Designing a minibinder for a bacterial DUF2442 domain-containing protein

Target sequence: MYEHEGICYAETTSPGIRIIAVKPLPNRMLRVTFSNGEIRRFDTKKLKGPAFAPLAEDAVFENPIIFHGILTWADGTIDVAPETVYAESQIDEEVSA

Starting binder: GHPNFYPPPLTAFANGDKKREDKTINSVIEVAKRVREFPKEDQEELKDIFKYFIKNGKKIAAETGNQRLADAVQEVKDLLRANDFEIDDS

The two are predicted to dock like this:
Amino acid sequence: MYEHEGICYAETTSPGIRIIAVKPLPNRMLRVTFSNGEIRRFDTKKLKGPAFAPLAEDAVFENPIIFHGILTWADGTIDVAPETVYAESQIDEEVSA
Amino acid sequence: GHPNFYPPPLTAFANGDKKREDKTINSVIEVAKRVREFPKEDQEELKDIFKYFIKNGKKIAAETGNQRLADAVQEVKDLLRANDFEIDDS
């Protein structure tokens, strides 16, 4: 059941990081609130691959939806794992914890 | 309730990321095999997650020609049926 990279068991109850809120910012950035309480800034231009190309349009980029902890756009045709967003984000200096 | 399993990201299939495709397929199939072993509150959230995977997986597979994704969607449907797990998808 627990598919965690190279770990045979989940001693820590695998609390998994989730995204609970997102706010579009200028320059294709998002302010992202995570389940661990952190608020971070994520540059969506770091998302590579042709399936992310629609994010260049304001009508797509400005309308993210959080679905069960993952970031989505365009009715779920574009999605991103919370770990990817977290790993590629930076602490938002304007909103300190 | 929050299950430790969030919706498997499907954009990897649209981008041709084979490594992420394998991880996603293995994960969702394993969860479907064991769906009844989860706490009831997690099973309710899993209904939404399986509906998401089936709906969007079918769409992406049709748009990209990704047969591995199409086969995975069908296997998940068969596993849920074998477990009498209703998700309101016809």

All structures and binding outcomes here came from computation, and none was measured.

Mutant 1. Pro9→Asp was predicted to be highly detrimental to binding. Pro9, in the binder's N-terminal loop, had rested against the target's Ala81, and the mutant could not be placed reliably. A negative charge was probably unwelcome beside that nonpolar residue and the target's acidic Asp79.

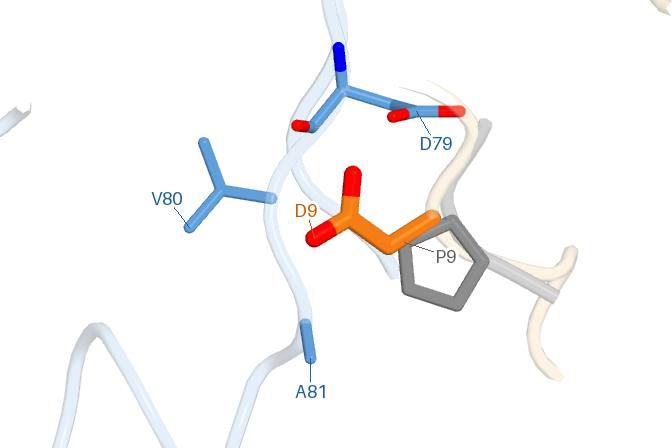
Pro9→Asp laid onto the earlier pose near target Asp79, Val80 and Ala81, with the old side chain gray, the new one orange and target residues blue. In every panel, a dashed line is a polar contact in that particular model; only those that persist from model to model count as bonds in the text.

Mutant 2. The Leu10→Met variant gained predicted affinity and became the baseline. Both residues, in the binder's first helix, hydrogen-bonded to the target's Asp79 through their backbone. The pose shifted and binder Ile49 left target His68, but the contacts did not explain the gain.

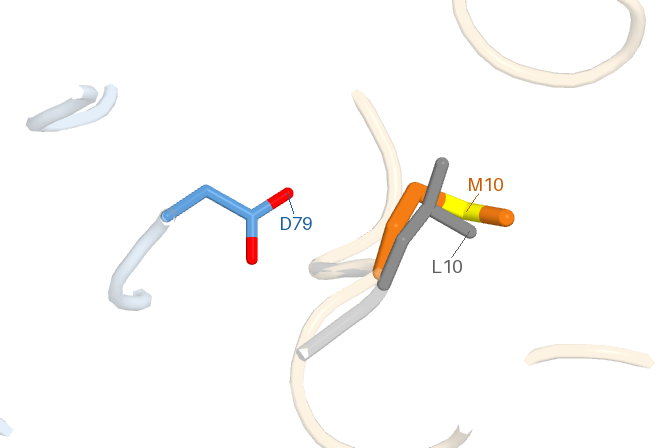
Leu10→Met beside target Asp79.

Mutant 3. Against this baseline, Tyr6→Pro was judged far worse in modelled binding. The loop tyrosine had lain against the target's Ile70 and Pro82 and hydrogen-bonded to its Glu83. Proline met only target Tyr9 in a shifted pose, and binder Pro9 lost target Ala81. Removing both the ring and the hydroxyl probably cost the loop an anchor.

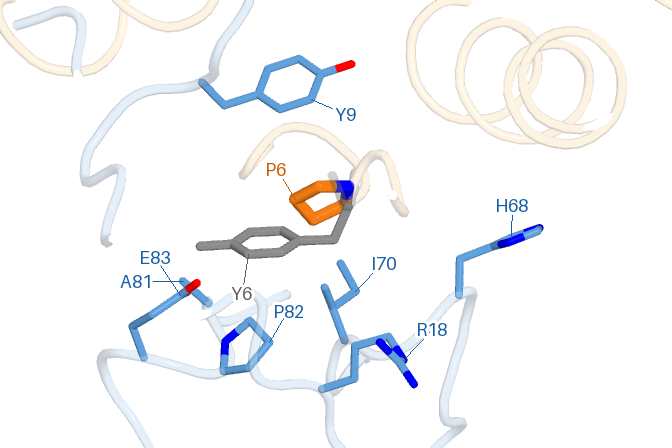
Tyr6→Pro with target Tyr9, Ile70, Pro82 and Glu83.

Mutant 4. With Asn4→Gln/Arg34→Asn, computed binding decreased. Loop position 4 went from grazing the target's Thr13 and Pro15 to grazing its Arg18, while position 34, in the second helix, lost a faint contact with target Tyr9. The pose moved, but such marginal contacts explained little, and neither substitution could be singled out.

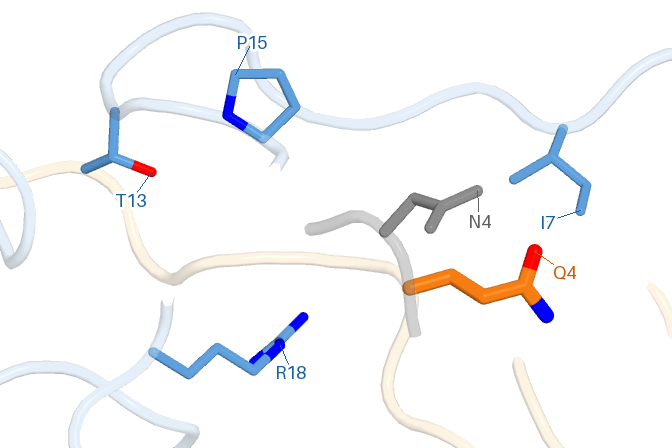
Asn4→Gln with target Thr13, Pro15 and Arg18.

Mutant 5. Tyr52→Arg was detrimental to predicted binding. From the binder's third helix, tyrosine had covered the target's Phe67 and Ile70 and hydrogen-bonded to its Asp79 and the backbone of its Gly76. Arginine touched Phe67 and Gly76 in a shifted pose but kept neither bond. Despite the nearby acid, a ring tipped with a hydroxyl apparently fitted better than a flexible positive side chain.

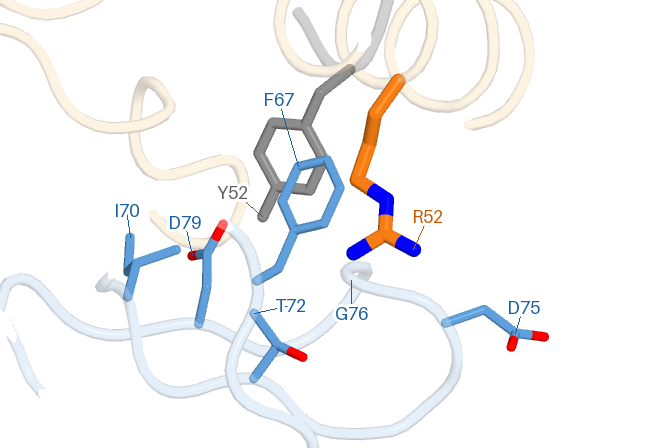
Tyr52→Arg with target Phe67, Ile70, Gly76 and Asp79.

Mutant 6. The Arg20→Tyr/Ile49→Trp variant lost predicted affinity. Tyr20, in the second helix, reached the target's Met1, where arginine had only brushed its Thr84. Trp49, in the third, met target Phe67, His68 and Ile70, where isoleucine had made no stable contact. The pose shifted and other contacts formed, but binder Tyr6 lost its bond to target Glu83, and binder Pro7 left target Phe67 and His68. Tryptophan may have crowded out the loop, although it was not tested alone.

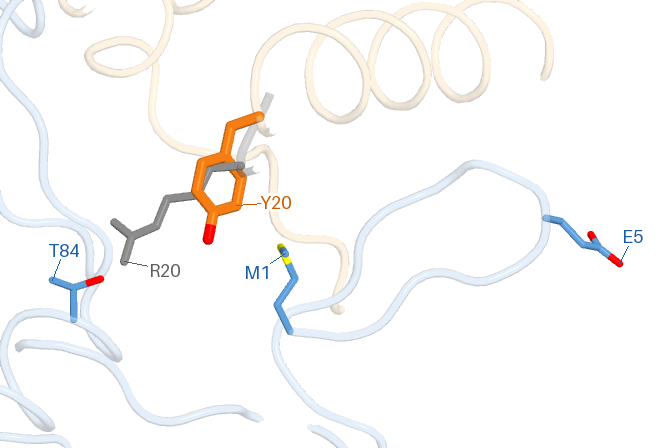
Arg20→Tyr with target Met1, Glu5 and Thr84.

Mutant 7. Pro9→Ile was judged better in modelled binding and joined Met10 in the baseline. Proline had touched only the target's Ala81, whereas isoleucine also reached its strand residues Ile70 and Asp79. The branched hydrocarbon probably filled this largely nonpolar patch more completely. Elsewhere, binder Val28 met target Ile7, and binder Asp48 met target Phe67.

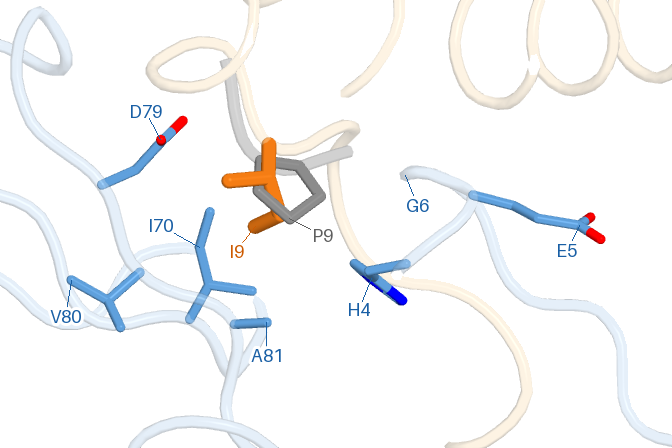
Pro9→Ile with target Ile70, Asp79 and Ala81.

Mutant 8. Thr11→Ser left computed binding about the same and was not adopted. Like threonine, serine in this first-helix position touched the target's Phe52 and held its Asp79 through backbone and side-chain hydrogen bonds. The shared hydroxyl seemed to matter more than threonine's methyl group.

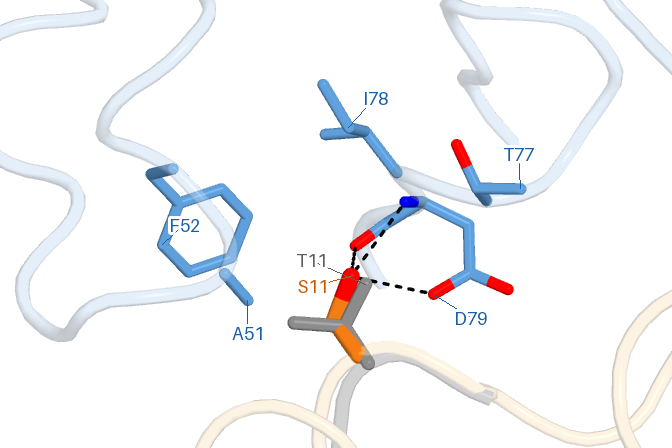
Thr11→Ser with target Phe52 and Asp79.

Mutant 9. For predicted binding, Ile49→Thr was strongly detrimental. In the current baseline, Ile49 leaned on the target's Ile7, but the smaller, more polar threonine made no lasting contact. Binder Pro8 and Val28 also lost target Ile7, and binder Glu45 lost its hydrogen bond to target His68. A hydrophobic cluster around Ile7 appeared to have come apart.

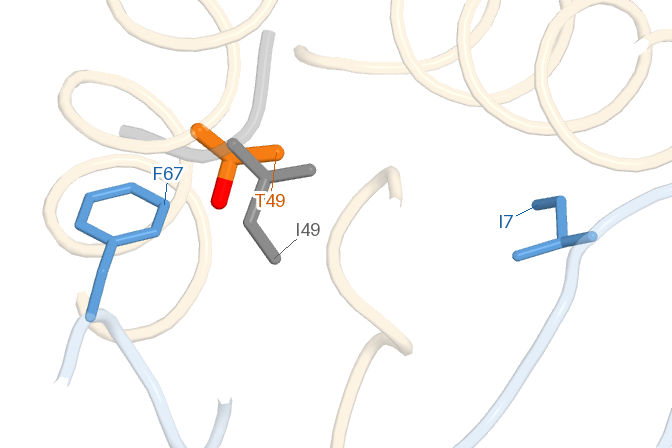
Ile49→Thr with target Ile7 and Phe67.

Mutant 10. The Ile9→His variant lost a great deal of predicted affinity. Histidine kept the target's Ala81 and touched its Glu5, but gave up its Ile70 and Asp79. Binder Tyr52 also lost target Ile70, and binder Glu45 lost its bond to target His68. A flat, polar ring seemed a poor replacement for an aliphatic side chain here.

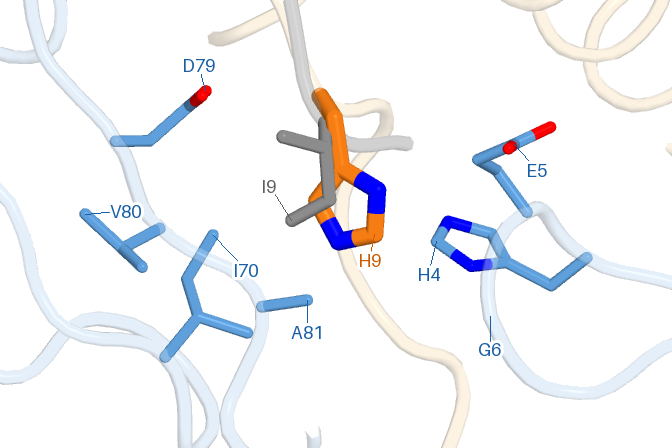
Ile9→His with target Glu5, Ile70, Asp79 and Ala81.

Mutant 11. Lys23→Ala was judged roughly equivalent in modelled binding, so the baseline stood. The second-helix lysine had lain against the target's Glu5, which alanine only skimmed. Although the charges were complementary, that contact apparently contributed little.

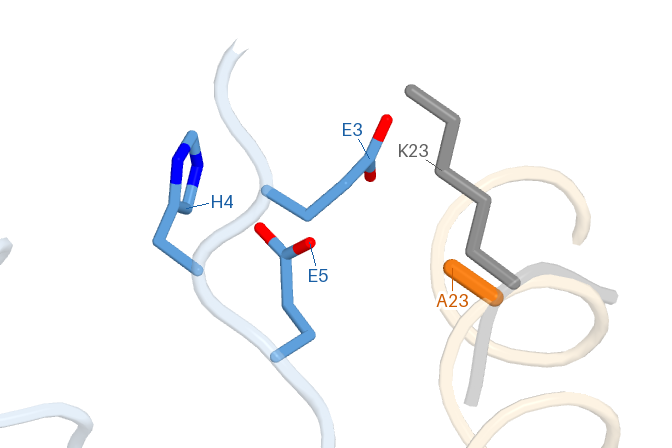
Lys23→Ala with target Glu3, His4 and Glu5.

Mutant 12. With Ile9→Arg, computed binding fell. Arginine left the target's Ile70, Asp79 and Ala81 for its His4 and Glu5, and binder Tyr52 again lost target Ile70. New contacts elsewhere did not compensate. Together with the aspartate and histidine mutants, this suggested that position 9 needed a nonpolar side chain.

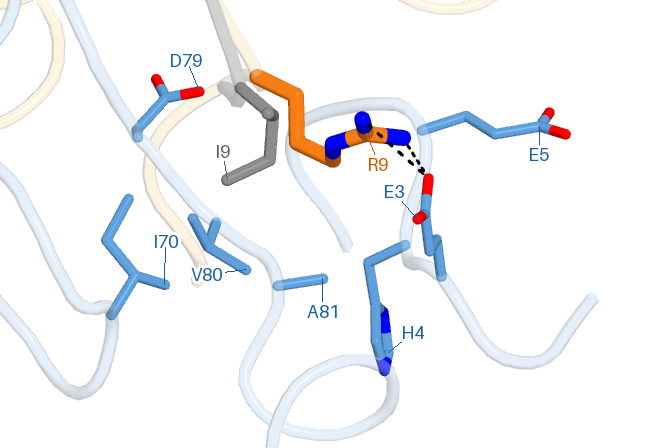
Ile9→Arg with target His4, Glu5, Ile70, Asp79 and Ala81.

Mutant 13. Thr11→Ser/Ala14→Ile was about neutral for predicted binding and was not kept. Serine preserved the bonds to the target's Asp79. Ile14, in the first helix, settled on target Pro50 and Ala51, where alanine had hardly reached Ala51. However, the pose shifted, and binder Pro8, Val28 and Ile49 all left target Ile7. The gain on one patch may have been cancelled by the loss on another.

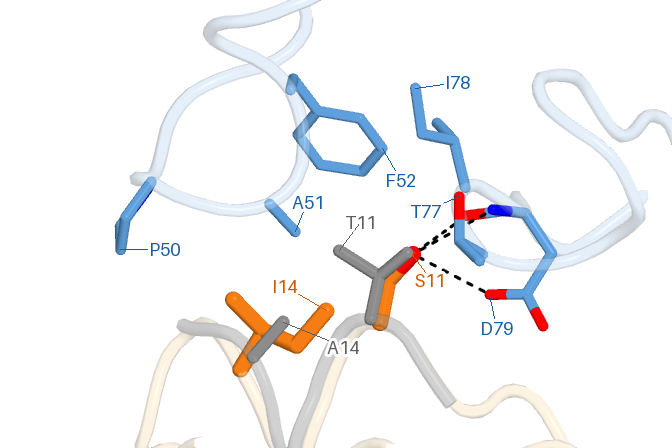
Thr11→Ser/Ala14→Ile with target Pro50, Ala51, Phe52 and Asp79.

Mutant 14. The Thr11→Ser/Glu45→Asp variant gained predicted affinity, and both substitutions entered the baseline. Serine again held the target's Asp79. In the third helix, the shorter Asp45 still touched target His68 but gave up glutamate's hydrogen bond to it and salt bridge with target Arg18. Binder Pro3 now touched Arg18 and bonded to it through the backbone, while binder Ile9 added target Val80. Since Ser11 alone had been neutral, the gain probably involved Asp45, by itself or with serine, perhaps because it freed Arg18 for the loop.

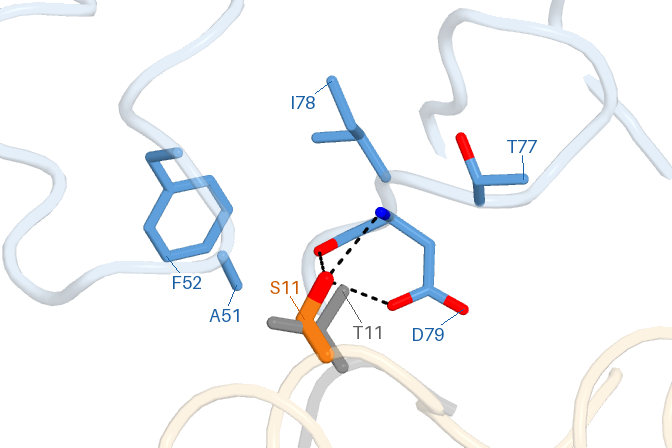
Thr11→Ser with target Ala51, Phe52 and Asp79.

Mutant 15. Tyr6→Leu/Asp48→Trp was judged far worse than the new baseline in modelled binding, and no dependable pose emerged. Tyr6 had nestled among the target's His4, Gly6, Cys8, Arg18 and Ile70 while bonding to its Glu83. Asp48, in the third helix, had touched target Phe67 and hydrogen-bonded to target His68. Leucine lacked the hydroxyl and tryptophan put bulk in place of a small acid, so either or both could have been responsible.

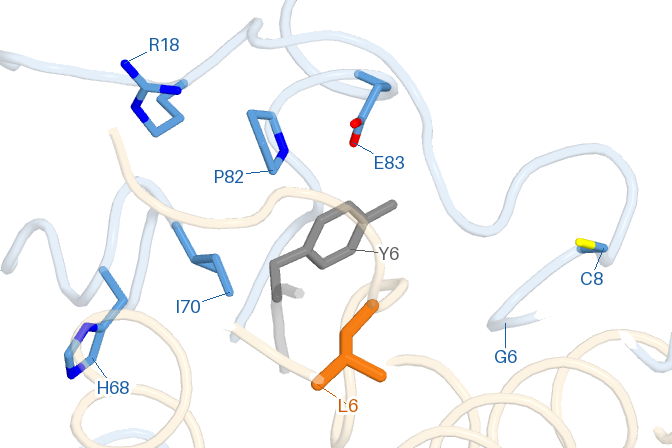
Tyr6→Leu with target Cys8, Arg18, Ile70 and Glu83.

Mutant 16. Computed binding decreased with Tyr6→Glu. Glutamate lost the ring's contacts and put a negative charge near the target's Glu83, tyrosine's former hydrogen-bond partner. The pose shifted, binder Pro3 lost its bond to target Arg18, and binder Phe5 left target Ile7 and Tyr9. Repulsion probably added to the cost of removing the ring.

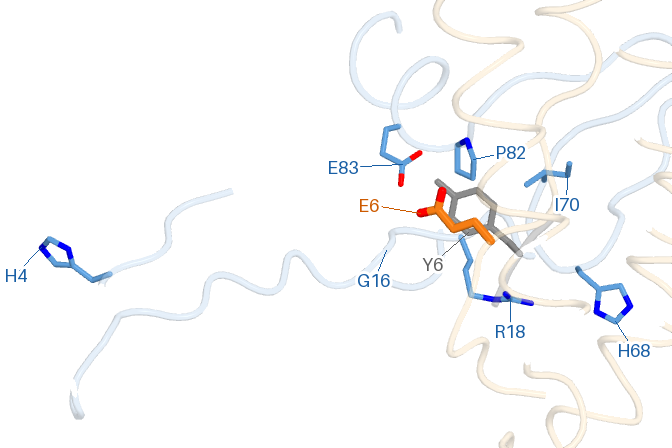
Tyr6→Glu with target His4, Arg18, Ile70 and Glu83.

Mutant 17. Asn4→His was essentially neutral for predicted binding and was not adopted. Asparagine had rested on the target's Tyr9, while histidine only brushed that residue and the target's Tyr2, Cys8 and Arg18. Binder Tyr6 gained hydrogen bonds to the backbone of target Gly16 and Ile17 but left target His4, and binder Pro8 left target Ile7. These changes seemed to balance out.

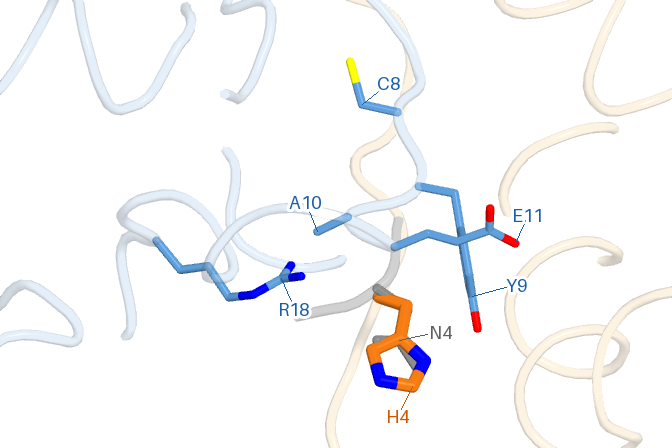
Asn4→His with target Cys8, Tyr9 and Arg18.

The best design was mutant 14, carrying Pro9→Ile/Leu10→Met/Thr11→Ser/Glu45→Asp. It was predicted to bind far better than the starting design, with a confidently modelled interface.

Final binder: GHPNFYPPIMSAFANGDKKREDKTINSVIEVAKRVREFPKEDQEDLKDIFKYFIKNGKKIAAETGNQRLADAVQEVKDLLRANDFEIDDS

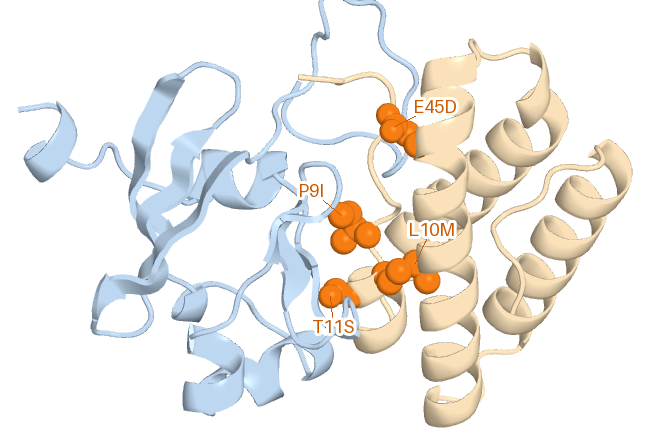
The final complex, with the target pale blue, the binder pale orange and side chains that differ from the start as orange spheres.

For this target, the predictions favored a binder whose N-terminal loop and first and third helices carried most of the interface. In the loop, they favored tyrosine at position 6, with its ring against target Ile70 and its hydroxyl at target Glu83, and a branched nonpolar side chain at 9, over target Ile70, Val80 and Ala81. Target Asp79 was held by the backbone of binder Met10, a small hydroxyl side chain at 11, and binder Tyr52, whose ring also covered target Phe67 and Ile70. Isoleucine suited binder position 49, joining binder Pro8 and Val28 around target Ile7. Aspartates at binder positions 45 and 48 faced target His68, with the shorter acid at 45 favored in combination with Ser11.

The predictions disfavored charged or polar side chains at binder position 9, proline or glutamate at 6, threonine at 49 and arginine at 52. Both mutants that added tryptophan to the third helix also fared worse, though each carried a second substitution. Extra contacts did not help when the pose shifted and the loop or the cluster around target Ile7 lost its hold.